# Shaping an antibody Fv against SdhE

The binder covers a patch of helices and loops where charged side chains lie among leucines and a tryptophan. This surface belongs to the FAD assembly factor SdhE from Chromatiaceae. All structures and outcomes here are a model's predictions, plausible but untested by experiment.

Target sequence: MSKHSLHRLRWRCRRGLLELDLLLGNFLEISYESIPDEEKRAFETLLYHSDPDLWRYCLGEEPHPDPVTANVIAKIRRAALS

Starting antibody Fv: VH: QVQLVQSGAEVKKPGASVKVSCKASGYTSTNYSMNWVRQAPRQGLEWMGMIDFLIGITRYAQKFKDRVTMTRDTSTSTVYMELSSLRSEDTAVYYCARRGDDYSGLYGLAYWGQGTLVTVSS VL: DIVMTQTPLSLSVTPGQPASISCRSSESLLSSNGKTLLYWYLHKPGQPPQLLIYLASNRASGVPDRFSGSGSGTDFTLKISRVEAEDVGVYYCMQSQDLPYTFGGGTKVEIK

The predicted pose of the binder on its target:
């Protein structure tokens, strides 16, 4: 992944909501590089959701219907524990 | 089956704090957030905030942001809501509530604790 | 905050007659996923609120079919086709489109 692509991805993780920004940013720095390419694409697609939708998915208020994306969300949540 | 059991009624003086507990059972707590909703006498239902049980991240309604603290104890599957600087208008029944399990996603706040009456009087 | 406005404030209904409750939101409750994030609750004194309708029109488990929800966007209606004694209480709409979650002011339903 190029340096420019990672910078753009970091920028897209900044939503303007402190708790969500920390959650997404932490995952990007700790776990993103180590996940399968399929999950990397799902994470990038996940970032197109609105902030309220992301909130509900990431903080246990709405299950995501796509299994690959649901697995990424589980990894986002676990990264917050490290 | 999902059960949410709250701590008992409390009587407090203005300026004090109250801490209400909500013990969860019958499900994997780390997969859910817990919401807190209150109702004052002759008033409607009012959402106060939520806590993610796994990671402990909170969001509070702006009205309560400076006075409410929500915490959880993962070993006992219990969440706590503490409201400080109590006023008479904080007299209310306080509920913990969890979303439903529906396969289609957003089932709303389907599981509720029994409620905890907090009375604030001089 | 999304403001939820319920009308009427109270409703006195002859047993067996229909009742209709309106809820309006200050913003659309249609999420980007195509779901309408509107819920109806019945709250009886001494009991926790009971979920009746989720996603505007779906009855929660165990809710009688005399309850129905409809509407989209910002305008929503709860209907009770034949009011029974057990239906007495305060009805609330709620939105989960954005934080904070907000409730309507409530509609008290009574039997004449």

Numbering runs sequentially along each chain. Binder residues are marked VH or VL, and unmarked residues belong to the target. Each design modifies, and is compared with, the incumbent: the best design so far.

## Design 1

Problem: VH L54 rests against target R77 and L81, while VL Y101 hydrogen-bonds to E61. What do VH L54E and VL Y101S do together?

Solution: The pair is computed to be favorable and enters the incumbent. VH E54 forms a salt bridge with R77. VL S101 makes no lasting contact, but E61 gains VH S33 and VH R99 as partners. Better charge pairing probably outweighs a few lost contacts, though neither change is tested alone.

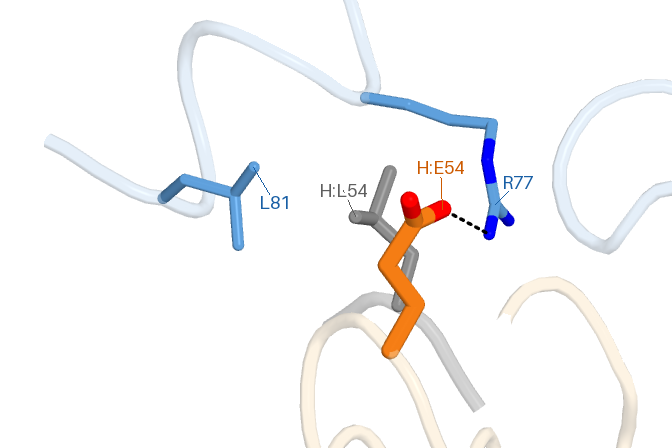
VH L54E beside target R77 and L81, with the old side chain gray, the new one orange and target residues blue. Each close-up shows one of several predicted models, with close polar atoms joined by dashes; the discussion ignores those that don't recur across predictions.

## Design 2

Problem: VL L99, in CDR-L3, lies against target W55. How does VL L99W fare?

Solution: It is computed to be unfavorable. The new ring only grazes W55, and VH R59 loses contact with L17. Tryptophan may be too bulky to settle here.

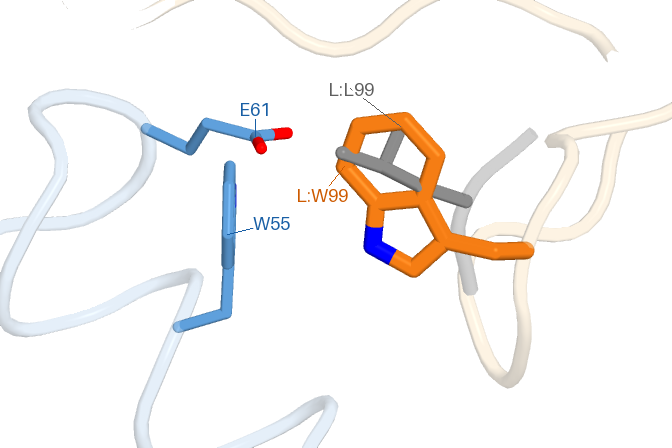
VL L99W with target W55 and E61.

## Design 3

Problem: VH R59, in CDR-H2, touches target L17 and W55. What follows from VH R59L?

Solution: The change is computed to be strongly unfavorable. Leucine keeps W55 but loses L17, and VL D98 leaves P52. Arginine's reach, and perhaps its charge, seems to matter.

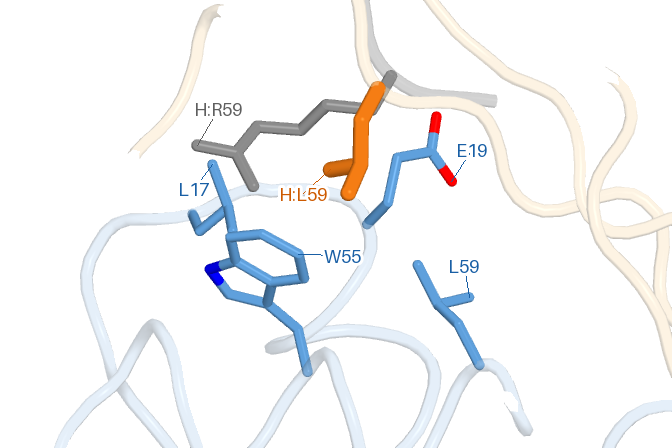
VH R59L with target L17, E19, W55 and L59.

## Design 4

Problem: VL D98, in CDR-L3, sits against target P52. What is the effect of VL D98A?

Solution: This is computed to be unfavorable. Alanine scarcely reaches P52, suggesting that aspartate contributes useful packing despite its charge.

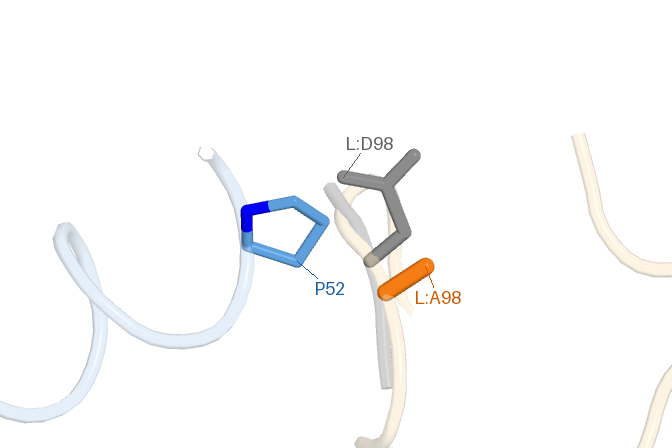
VL D98A with target P52.

## Design 5

Problem: VH I55 contacts target R77, A80 and L81, and VL L37 contacts R56. How do VH I55V and VL L37D fare?

Solution: Together they are computed to be strongly unfavorable, and the model finds no reliable placement for the binder. Reduced nonpolar packing at either site could be responsible.

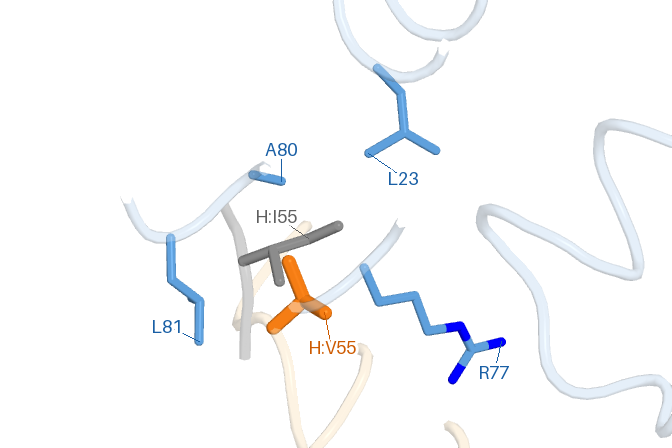
VH I55V with target L23, R77, A80 and L81.

## Design 6

Problem: VL L37, in CDR-L1, leans on target R56. What does VL L37Y do?

Solution: Computed to be favorable, it joins the incumbent. Tyrosine still lies against R56 and adds hydrogen bonds to R56 and E62. Nearby, VL S31 bonds to D53, VL K35 pairs with E62, and the VL S96 backbone bonds to R56. A ring tipped with a hydroxyl apparently suits this charged patch.

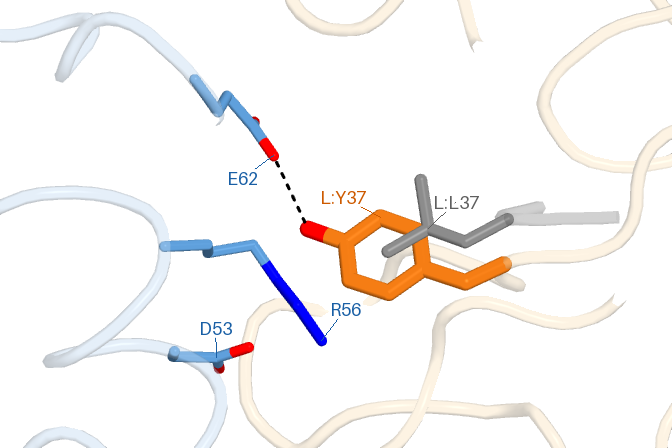
VL L37Y with target D53, R56 and E62.

## Design 7

Problem: VL L99 touches target W55. What happens with VL L99A?

Solution: The change is computed to be neutral, so the incumbent stays. The W55 contact disappears, while VL S32 and VL N33 gain hydrogen bonds to S50 and D53, respectively. Either these compensate or the leucine contributes little.

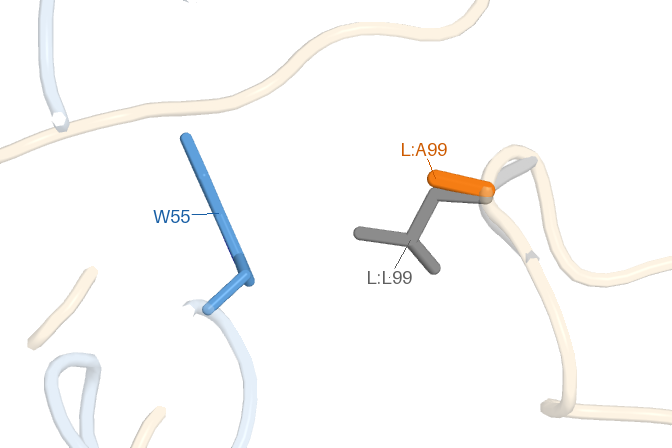
VL L99A with target W55.

## Design 8

Problem: VH N35 has no persistent target contact, while VH I57 lies against E19, L23 and L59. What comes of VH N35D with VH I57L?

Solution: The combination is computed to be strongly unfavorable and yields no trustworthy complex. A possibly buried charge or altered branching might be the cause, but no contacts are available to decide.

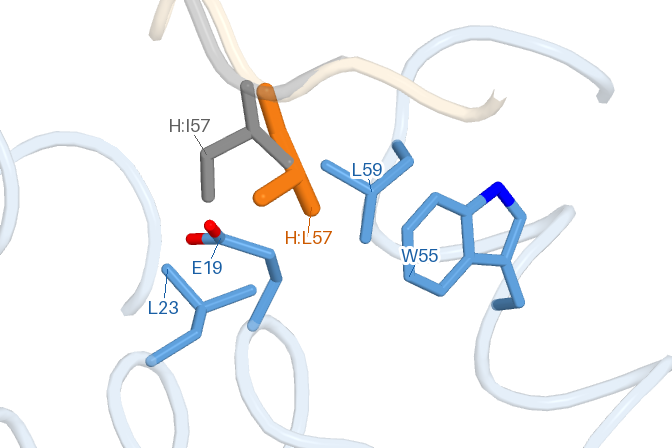
VH I57L, laid onto the earlier design's pose, with target E19, L23, W55 and L59.

## Design 9

Problem: VH S33 hydrogen-bonds to target E61, and VL S31 to D53. How do VH S33K and VL S31E fare?

Solution: They are computed to be strongly unfavorable. VH K33 bonds to the backbone of L59 and G60 but approaches positive R77. VL E31 forms a salt bridge with R56 but sits near negative D53. Repulsion at one or both sites likely outweighs the new bonds.

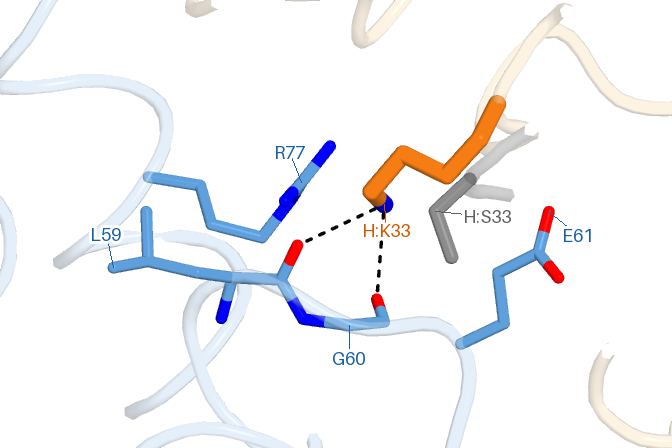
VH S33K with target L59, G60, E61 and R77.

## Design 10

Problem: VH I57, in CDR-H2, meets target E19, L23 and L59. What does VH I57V do?

Solution: Valine is computed to be neutral and is not carried forward. It keeps E19 and L59, so the lost L23 contact appears dispensable.

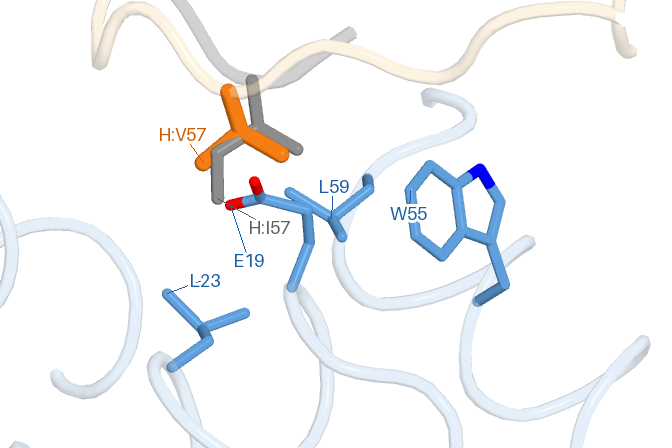
VH I57V with target E19, L23, W55 and L59.

## Design 11

Problem: VH Y32 brushes target G60, and VL Y37 hydrogen-bonds to R56 and E62. What follows from VH Y32S with VL Y37W?

Solution: The pair is computed to be unfavorable. VH S32 makes no stable contact, and VL W37 touches R56 and E62 without hydrogen bonds. The missing hydroxyl at VL 37 is a plausible cause, though the VH change may contribute.

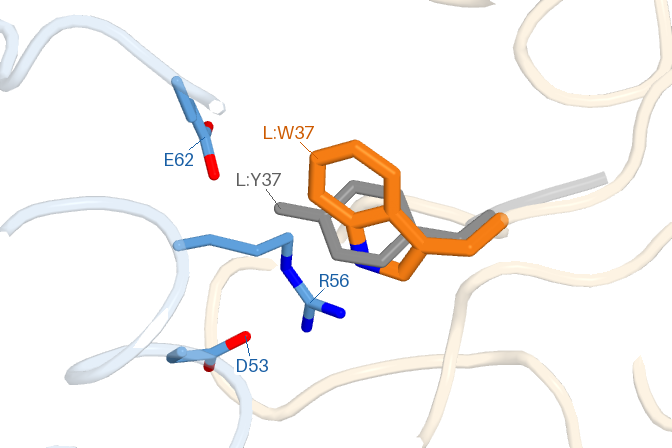
VL Y37W with target D53, R56 and E62.

## Design 12

Problem: VH I55 rests on target A80 and L81, and VH I57 on E19, L23 and L59. What about VH I55E with VH I57R?

Solution: This design is computed to be strongly unfavorable, with no dependable binding geometry. Charged side chains probably fit poorly against these largely nonpolar partners, although the two effects cannot be separated.

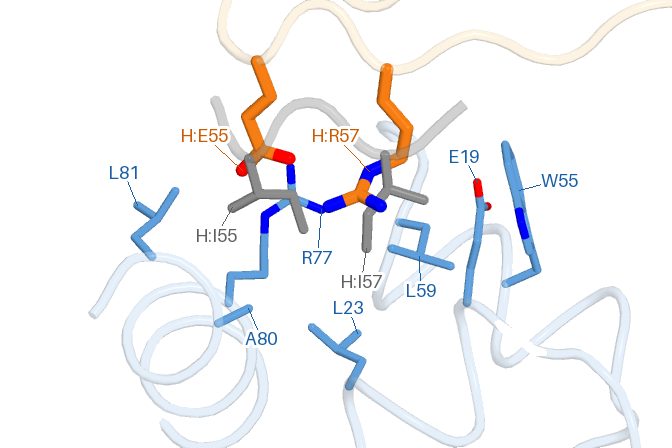
VH I57R and VH I55E with target E19, L23, W55, L59, R77, A80 and L81.

## Design 13

Problem: VL S96, in CDR-L3, hydrogen-bonds through its backbone to target R56. How does VL S96T fare?

Solution: It is computed to be neutral, and the incumbent keeps serine. The bond persists, presumably because it does not involve the side chain.

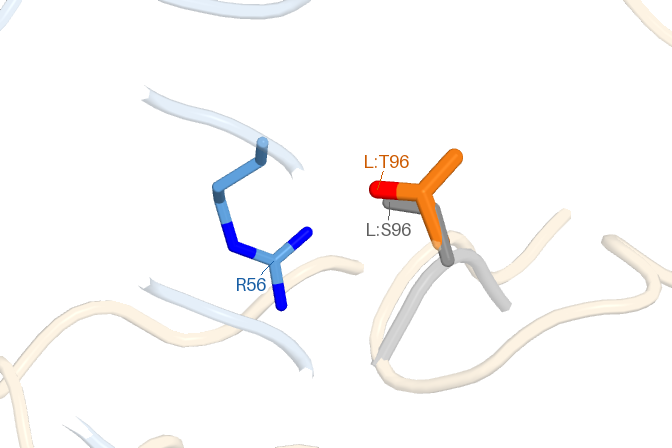
VL S96T with target R56.

## Design 14

Problem: VL Y37 lies against target R56 and hydrogen-bonds to it and to E62. What does VL Y37I do?

Solution: Isoleucine is computed to be unfavorable. It holds no lasting contact, and the neighboring bonds from VL S31, VL K35 and VL S96 vanish. Tyrosine therefore seems to support the surrounding polar network.

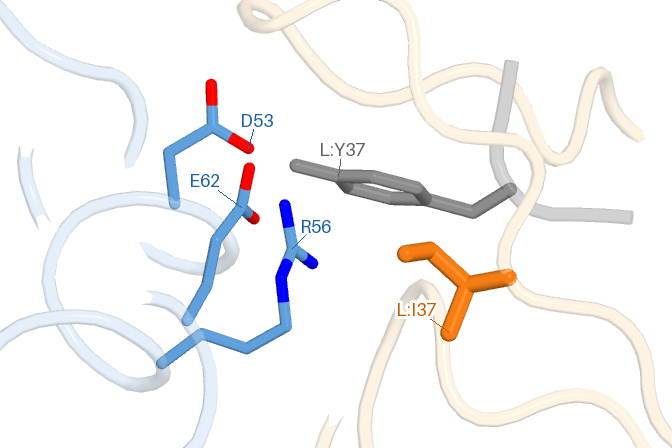
VL Y37I with target D53, R56 and E62.

## Design 15

Problem: VH L106, in CDR-H3, touches target E62, while VL S101 has no regular partner. What comes of VH L106I with VL S101R?

Solution: The two are computed to be favorable and enter the incumbent. VH I106 loses target contact, but VL R101 forms a salt bridge with E61. VH R99 also bonds to the E61 backbone, and VH M50 meets W55. The new charge pair may explain the gain, but neither change is isolated.

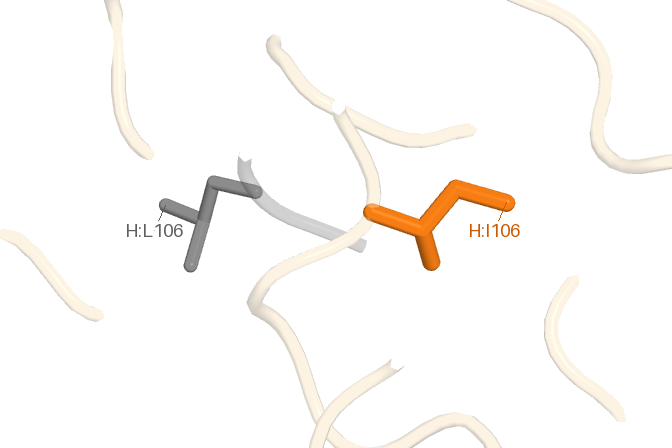
VH L106I, with the old binder laid onto the new pose and no target residue close enough to draw.

## The resulting design

Design 15 is the best overall, carrying VH L54E, VH L106I, VL L37Y and VL Y101R. Relative to the start it is computed to be strongly favorable, and its interface is predicted with confidence.

Final sequence: VH: QVQLVQSGAEVKKPGASVKVSCKASGYTSTNYSMNWVRQAPRQGLEWMGMIDFEIGITRYAQKFKDRVTMTRDTSTSTVYMELSSLRSEDTAVYYCARRGDDYSGIYGLAYWGQGTLVTVSS VL: DIVMTQTPLSLSVTPGQPASISCRSSESLLSSNGKTYLYWYLHKPGQPPQLLIYLASNRASGVPDRFSGSGSGTDFTLKISRVEAEDVGVYYCMQSQDLPRTFGGGTKVEIK

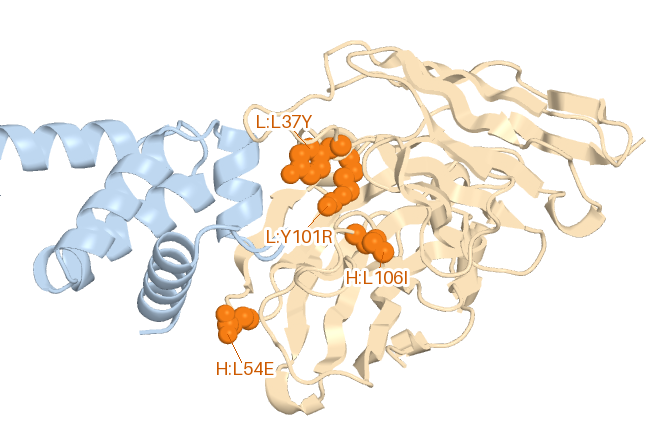
The whole final complex, with the target pale blue, the binder pale orange and side chains that differ from the start as orange spheres.

## What SdhE wants from a binder

The predictions favor complementary charges: acidic VH D52 and VH E54 at target R77, basic VH R99 and VL R101 at E61, and VL K35 at E62. Single changes give the clearest support for tyrosine at VL 37, spanning R56 and E62, a long arginine at VH 59 beside W55, and aspartate at VL 98 against P52.

They also appear to favor nonpolar side chains at VH 55 and VH 57, with valine sufficient at the latter, and small polar ones at VH 33 and VL 31, though these preferences rest mostly on paired changes. They argue against tryptophan at VL 99, aliphatic residues at VL 37, and like charges near target R77 or D53.